Designing a minibinder for a DsrE/DsrF-like protein

This site on a DsrE/DsrF-like family protein from Psittacicella poses a problem of mixed chemistry. Aromatic rings and leucines lie among charged side chains and loops with exposed backbone groups, so a binder must cover oily surface without stranding polar atoms away from water. All structures and outcomes here are model predictions, and experiments might show otherwise.

The target sequence is MKLFIFRHSALSFQIQENLLRLEVYIQSLIASGQEPKEKVLVFVENLALPLVINQNVLEFSHQVRLVALKFQELIRKYNIEMICCSRSLLEWGYATEWVVLPEDKIGVHDLFNSEKYNIEQIFV

The starting binder, a helical protein of 84 residues, is SEAVERFMKENGLTAADFVHMVADRAEQQPPAVAAFYYEFLVGFKRRQIRESDDPLKRSVLRRQLQHVSRLLREAERRAREEQQ

In silico complex, binder last:
Amino acid sequence: MKLFIFRHSALSFQIQENLLRLEVYIQSLIASGQEPKEKVLVFVENLALPLVINQNVLEFSHQVRLVALKFQELIRKYNIEMICCSRSLLEWGYATEWVVLPEDKIGVHDLFNSEKYNIEQIFV
Amino acid sequence: SEAVERFMKENGLTAADFVHMVADRAEQQPPAVAAFYYEFLVGFKRRQIRESDDPLKRSVLRRQLQHVSRLLREAERRAREEQQ
Repeated sequence: MKLFIFRHSALSFQIQENLLRLEVYIQSLIASGQEPKEKVLVFVENLALPLVINQNVLEFSHQVRLVALKFQELIRKYNIEMICCSRSLLEWGYATEWVVLPEDKIGVHDLFNSEKYNIEQIFV
Repeated sequence: SEAVERFMKENGLTAADFVHMVADRAEQQPPAVAAFYYEFLVGFKRRQIRESDDPLKRSVLRRQLQHVSRLLREAERRAREEQQ
């Protein structure tokens, strides 16, 4: 499986580049008849937390909201497994209840250390 | 401060967006330069807290002030180590 880590600010070049890598890889899997949910993992941490925060709780810019909606739509459409970093939430003062993920998807990336995932490559 | 406010208004940015952008820039700098960015963010957060009357937003801002203050101290520590 490939792990995509989103850790830069939502408007950064790094976020745009990593989102493009994710999209391109998902399309390549579909073209080869593979299920993206079986090959892709996503971890959101640090400065990328606005991508998964409920926009009705905290005010972020329209541009951040658009990036977040695109990101969340991609995850939902292909049933991609995503984890939000619990340490980052604590550090930036965001409540776990504000994350648009169920509580069992809030943790540390060590949750991907099981043999089930078999991480072969990491993108940041 | 006036220049920062103009920049945010012209680009449609909230204070939260701006803080994340500056923090992202600081992470990519040598420790002495990062410390200047984090010192700026500490002052910026203190101003946000003074100007906010929303208890929920103030709670977030206080935790973020604690975090950028820790980042400042760590950057200062690393900068001193590089001078040895």

The binder meets the target mainly through its second and fourth helices. Each design is made from the best one so far, called the incumbent, and compared with it.

Binder Val68, in helix 4, rests against target Trp92. Is Val68Leu a favourable change for binding? Yes, it is predicted to be favourable, and it enters the incumbent. The leucine only grazes the tryptophan in this model, so the contacts do not explain the gain. Leucine's greater preference for helices may contribute.

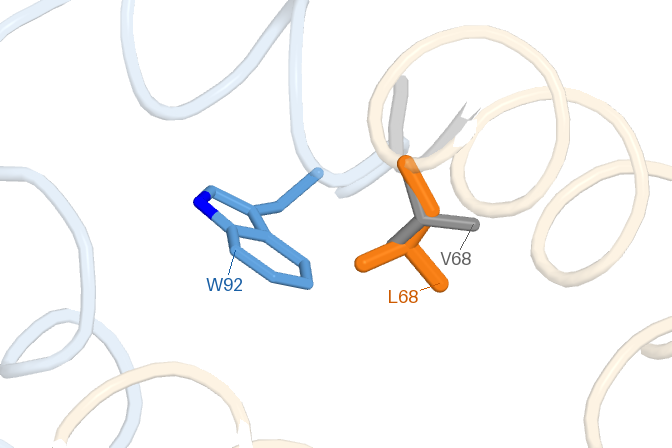
Val68Leu is shown beside target Trp92, with the old side chain gray, the new one orange and the target residue blue. Here and below, any dashes link polar atoms that lie close in one sampled model; the text goes by what most predictions agree on, which may be fewer bonds.

Binder Ala16, in helix 2, touches target Phe60. Is it true that Ala16Ile and the incumbent bind about equally? No, the variant is predicted to bind better, and the substitution is kept. Isoleucine meets the same ring, and binder Asp17 gains packing against target Phe60 and Val64, although binder Asp24 loses a hydrogen bond to target Ser9. The larger hydrocarbon probably fits this oily patch more snugly.

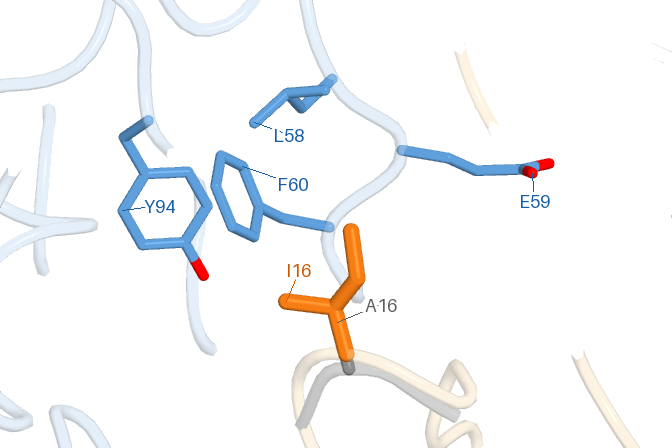
Ala16Ile is shown with target Leu58, Glu59, Phe60 and Tyr94.

Binder Arg70, in helix 4, forms a salt bridge with target Glu91. Is Arg70Met favourable or unfavourable? Neither, as it looks neutral in the model, and the incumbent stays. Methionine finds no lasting contact. The bridge seems to be worth little, as is common for charge pairs exposed to water.

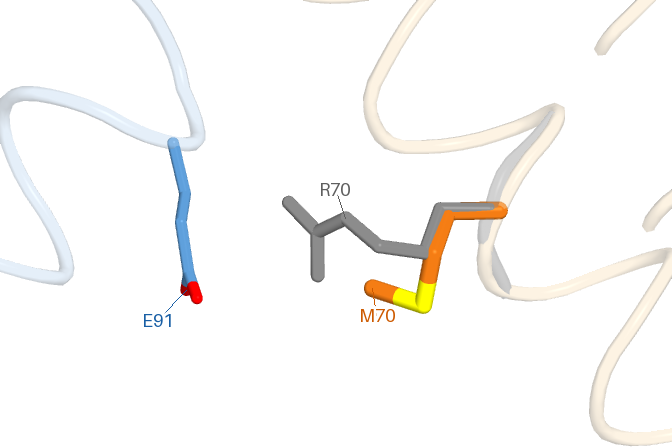
Arg70Met is shown with target Glu91.

Binder Met21, in helix 2, just brushes target Ser9. Would swapping the incumbent for Met21Leu improve binding? No, the predicted change is lateral, and it is not adopted. Leucine skims target Ser9 and Leu11, while binder Asp24 loses its hydrogen bond to that serine's backbone. Neither methionine nor leucine appears to contribute much here.

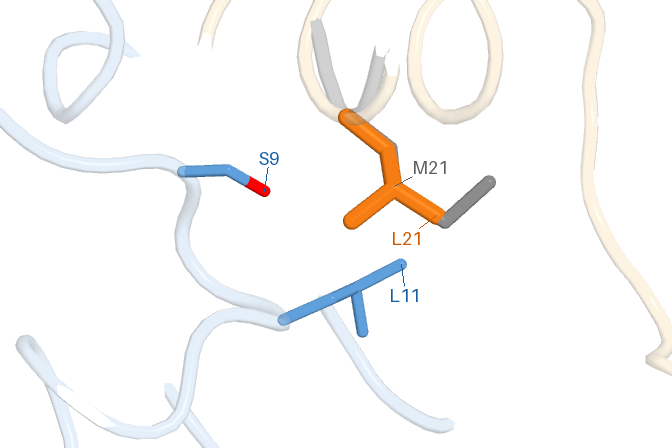
Met21Leu is shown with target Ser9 and Leu11.

Asp17Leu + Glu27Asp + Gln28Ala + Arg63Thr alters both contacting helices. In helix 2, Asp17 hydrogen bonds to the side chain and backbone of target Ser61, Glu27 makes a salt bridge with target Arg7 and a hydrogen bond to target Asn46, and Gln28 hydrogen bonds to target Gln14. In helix 4, Arg63 lies against target Gly93. Is this design an upgrade? No, it is a predicted downgrade and is set aside. The binder shifts, placing Leu17 against target Glu59 and Phe60, Asp27 against target Leu47, and Thr63 against target Leu90, while Ala28 has no steady partner. The new packing probably fails to repay the lost polar bonds, though no single substitution can be blamed.

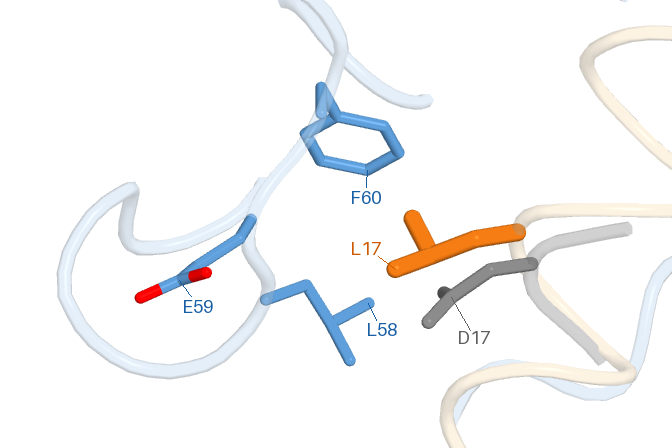
Asp17Leu is shown with target Leu58, Glu59 and Phe60, with the old binder laid onto the new pose.

Leu13Tyr + Asp17Ile + Glu27Pro + Gln28Met replaces the same three polar residues of helix 2, along with a loop leucine that grazes target Leu11 and Ser61. Can this design be ordered without fear of losing binding? No, predicted binding drops sharply. In a shifted pose, Tyr13 only brushes target Gln63 and Ile17 target Leu11, while Pro27 and Met28 make no stable contact. Besides the loss of polar bonds, proline may distort the helix because it has no backbone amide hydrogen.

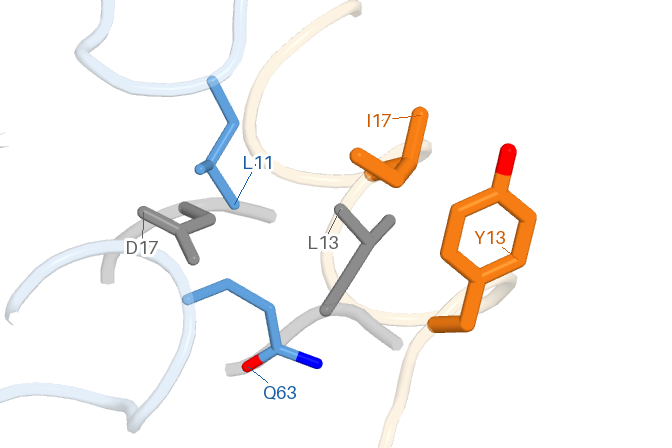
Asp17Ile and Leu13Tyr are shown with target Leu11 and Gln63, with the old binder laid onto the new pose.

Glu27Tyr changes only the binder's partner for target Arg7 and Asn46. Could this be a favourable change? No, the prediction is unfavourable, and the glutamate stays. Tyrosine makes only glancing contact with the arginine, and both the salt bridge and the hydrogen bond disappear. This suggests that a well-placed negative charge is worth more here than aromatic bulk.

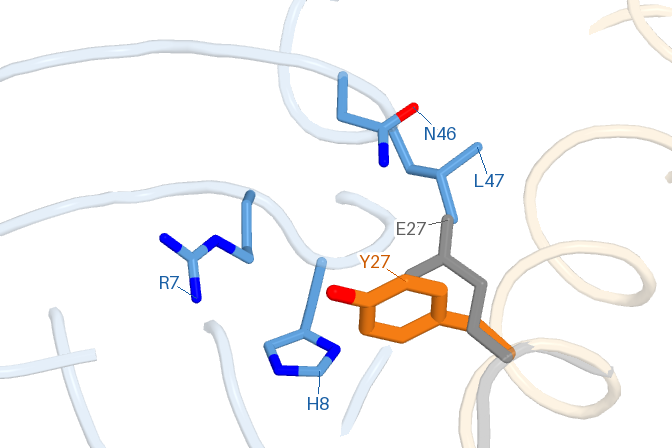
Glu27Tyr is shown with target Arg7, His8, Asn46 and Leu47.

Asn11Asp + Gly12Asp + Asp24Glu + Leu68Phe spans the interface. Binder Asn11, in helix 1, hydrogen bonds through its backbone to target Gln63, and the adjoining Gly12 skims target Ser61 and Gln63. Binder Asp24 hydrogen bonds to target His8 and the backbone of target Ser9, while the incumbent's Leu68 rests on target Trp92. Is it true that variant and incumbent bind about equally? No, the variant is predicted to bind far worse. Neither new aspartate holds a contact, Glu24 retains only packing against target Leu47, and Phe68 still meets the tryptophan. Glutamate's extra carbon may push its carboxylate out of position, but that effect is not isolated.

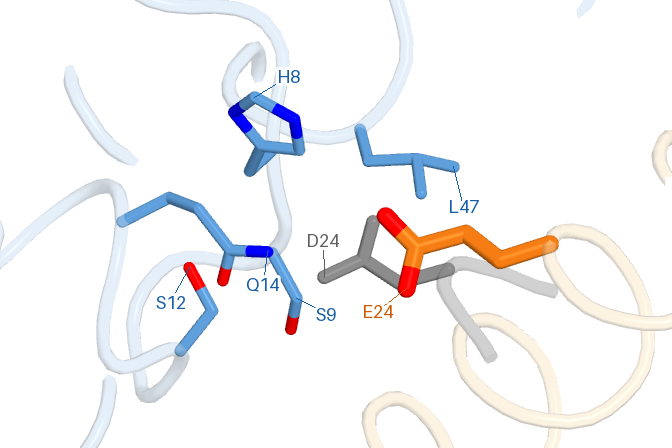
Asp24Glu is shown with target His8, Ser9, Ser12, Gln14 and Leu47.

Binder Gln64, in helix 4, lies against target Trp92 and hydrogen bonds to its backbone. Is Gln64Tyr favourable or unfavourable? It is strongly unfavourable in the prediction. Tyrosine keeps the packing but loses the hydrogen bond. Binder Glu27 also loses its bridge to target Arg7, and binder Val60 its packing against target Trp98, so the bulky ring may disturb the fit well beyond its own position.

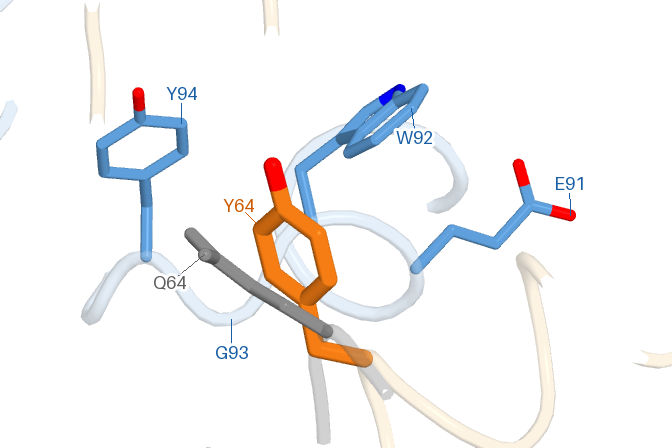
Gln64Tyr is shown with target Glu91, Trp92, Gly93 and Tyr94.

Asn11Ser + Thr14Lys + Asp17Val + Met21Asn centres on the binder's first loop, where Thr14 hydrogen bonds to the backbone of target Glu59 and touches target Phe60. The other three residues meet target Gln63, Ser61 and, faintly, Ser9, respectively. Would swapping the incumbent for this design improve binding? No, it is a large predicted setback. The model cannot place the binder reliably, so the new contacts are unknown. Removing the hydrogen-bonding side chains of Thr14 and Asp17 together is a plausible cause.

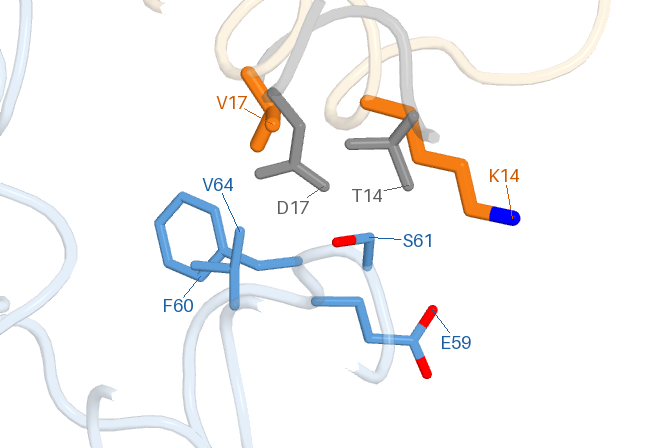
Asp17Val and Thr14Lys are shown with target Glu59, Phe60, Ser61 and Val64.

Gln64Gly removes the side chain that both packs against and hydrogen bonds to target Trp92. Is it an upgrade? No, it is a computed downgrade. Glycine hardly reaches target Glu91 and Trp92, and a new hydrogen bond from binder His20 to the backbone of target Leu47 does not compensate. Taken with the tyrosine result, this suggests that glutamine suits the position by combining reach with a polar tip.

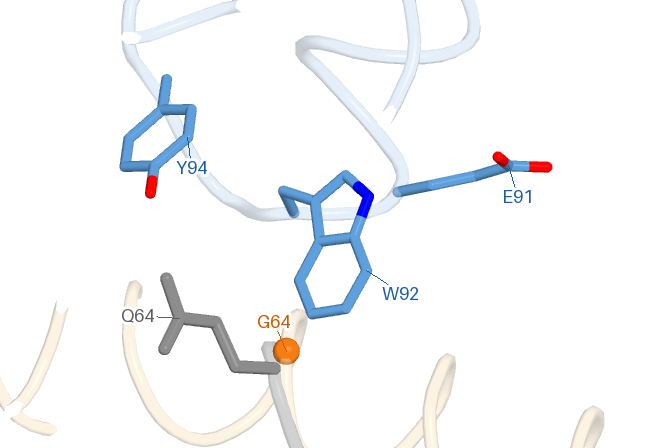
Gln64Gly is shown with target Glu91, Trp92 and Tyr94.

Ile16Ser + Asp17Ala + Asp24Glu + Leu68Phe changes residues that pack against target Phe60 and Trp92 and hydrogen bond to target Ser61, His8 and Ser9. Can it be ordered without risking binding? No, binding is expected to fall steeply. No dependable arrangement of the complex emerges. Shrinking binder positions 16 and 17 may strip away useful contact, although the other two substitutions also appeared in an earlier design that fared badly.

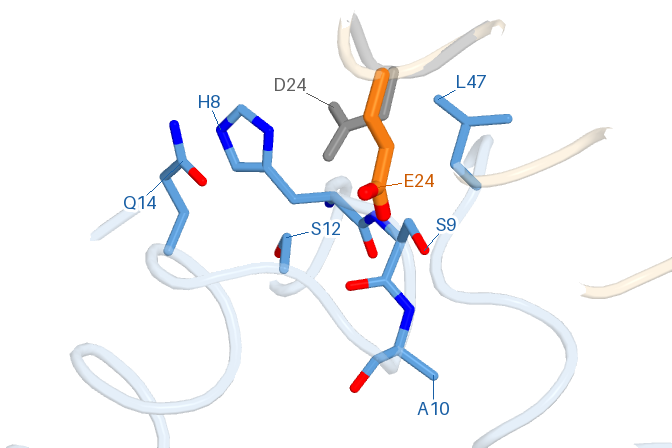
Asp24Glu is shown near target His8, Ser9, Gln14 and Leu47, with the variant laid onto the earlier design's pose.

Binder Tyr37 and Glu39, in helix 3, have no steady target contact, whereas Arg63 touches target Gly93 and Arg70 pairs with target Glu91. Might Tyr37Ile + Glu39Gln + Arg63Lys + Arg70His be a favourable change? Yes, it is predicted to be favourable, and all four substitutions enter the incumbent. Ile37 and Gln39 remain off the interface, Lys63 keeps the glycine contact, and His70 gives up the salt bridge. Binder His20 gains packing against target Pro50. These contacts do not clearly explain the gain, and the credit belongs to the set as a whole.

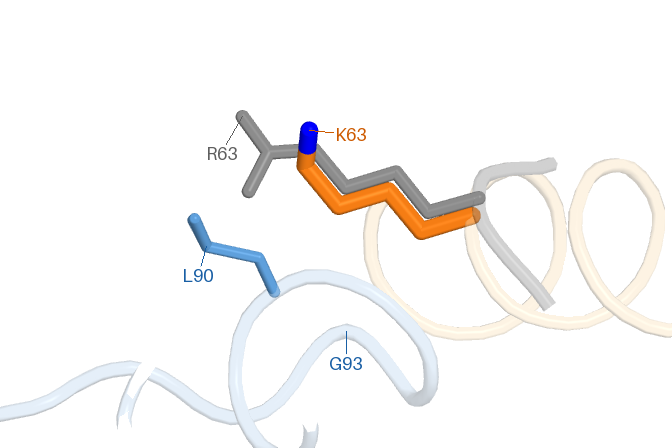
Arg63Lys is shown with target Leu90 and Gly93.

Binder Asp17 hydrogen bonds to target Ser61 and lies against target Phe60 and Val64. Is it true that Asp17Glu and the incumbent bind about equally? Yes, they are predicted to be about equal, and the aspartate stays. Glutamate reproduces those contacts. Elsewhere, hydrogen bonds form to target Gln63 and Ser9, while binder Thr14 and Ile16 lose some packing. The carboxylate seems to matter more here than its exact reach.

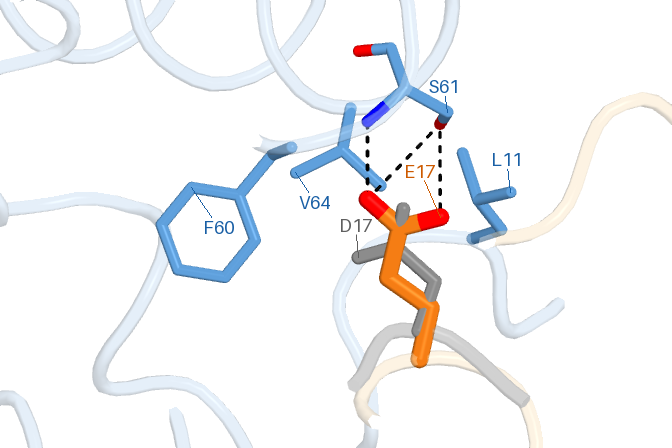
Asp17Glu is shown with target Leu11, Phe60, Ser61 and Val64.

Gln84, at the binder's C terminus, makes no lasting contact with the target. Is Gln84Ser favourable or unfavourable? Neither, since the prediction is neutral, and the incumbent stands. Serine also finds no partner, which probably explains why the exchange matters so little.

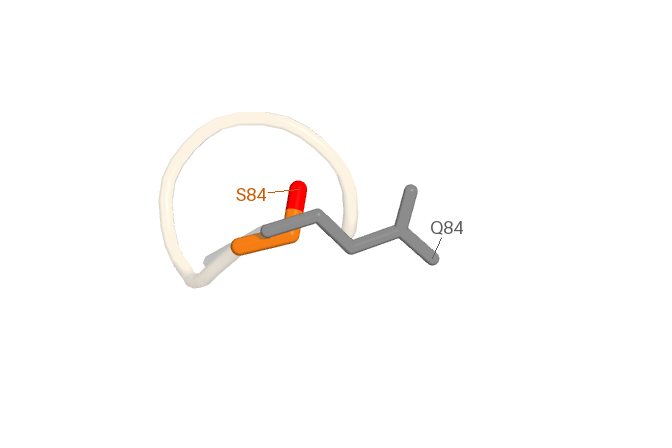
Gln84Ser is shown with no target residue close enough to draw.

Glu27Ala + Leu56Gly + Gln64Asn + His67Met replaces the partner of target Arg7 and three residues of helix 4. There, Leu56 rests on target Trp98, Gln64 engages target Trp92, and His67 lies against target Glu91 and Trp92. Would swapping in this design improve binding? No, the model predicts a major setback. Ala27 and Gly56 lose their contacts, Asn64 keeps the backbone hydrogen bond without the packing, and Met67 meets the same partners as histidine. Binder His20 also comes away from target Trp92. Several losses probably add up.

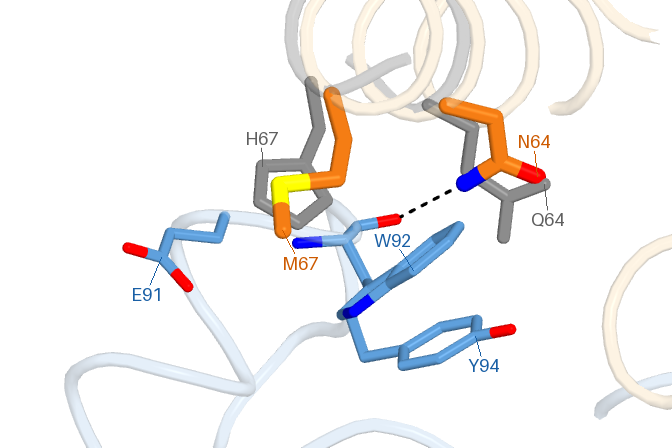
Gln64Asn and His67Met are shown with target Glu91, Trp92 and Tyr94.

Binder Leu13 brushes target Leu11 and Ser61, Val19 grazes target Trp92, Glu27 bonds to target Arg7 and Asn46, and Leu68 rests on target Trp92. Is Leu13Phe + Val19Ala + Glu27Asp + Leu68Arg an upgrade? No, it is a severe predicted downgrade. The binder's placement is too uncertain to assign contacts. A shortened acid at position 27 and a charge in place of Leu68 are both possible causes.

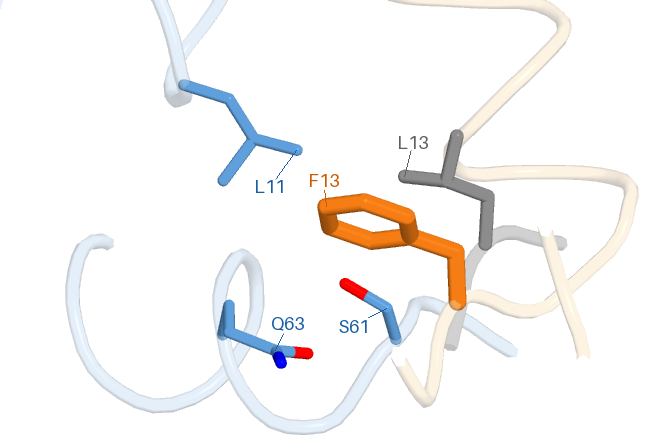
Leu13Phe is shown with target Leu11, Ser61 and Gln63.

Val19Ile + Glu27Asp + Val60Thr + His67Val alters two neighbours of target Trp92, the glutamate paired with target Arg7, and the valine against target Trp98. Can this design be ordered without worry? No, computed binding is far weaker, and the incumbent stays. Again the model settles on no reliable pose. The shorter acid may miss its partners, and the new beta-branched residue at position 67 may weaken helix 4, but these effects cannot be separated.

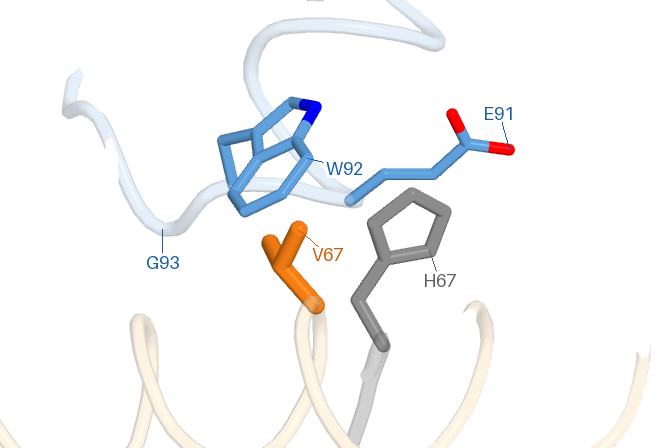
His67Val is shown with target Glu91, Trp92 and Gly93, with the variant laid onto the earlier design's pose.

The best design overall carries Ala16Ile + Tyr37Ile + Glu39Gln + Arg63Lys + Val68Leu + Arg70His. It is predicted to bind far better than the starting binder, and its interface is modelled with confidence.

Its sequence is SEAVERFMKENGLTAIDFVHMVADRAEQQPPAVAAFIYQFLVGFKRRQIRESDDPLKRSVLRKQLQHLSHLLREAERRAREEQQ

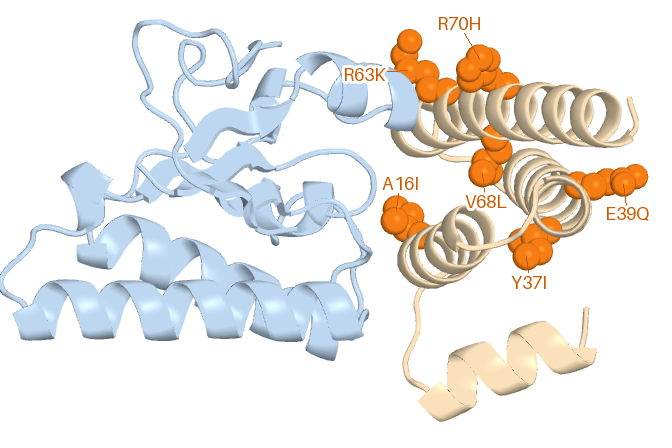
The whole final complex is shown with the target pale blue, the binder pale orange and the side chains that differ from the start as orange spheres.

Against this target, the predictions favour hydrophobic packing around a preserved set of polar bonds. Isoleucine at binder position 16, beside target Phe60, and leucine at 68, beside target Trp92, each do better than the smaller residue they replace. Binder position 27 favours glutamate for target Arg7 and Asn46, position 64 favours glutamine for target Trp92, and position 17 accepts either aspartate or glutamate for target Ser61.

The predictions also support keeping binder Thr14, Asp24 and Gln28 for their hydrogen bonds, Leu56 and Val60 as hydrophobic cover for target Trp98, and His67 against target Trp92, though these change only in groups. Binder His20 touches target Leu47, Pro50, Trp92 and Tyr94 and looks central, but is never varied. Binder positions 21, 70 and 84 appear tolerant. The changes to avoid, as modelled, are tyrosine or glycine at 64, tyrosine at 27 and, less certainly, removing the acid at 17, lengthening it at 24 or shortening it at 27.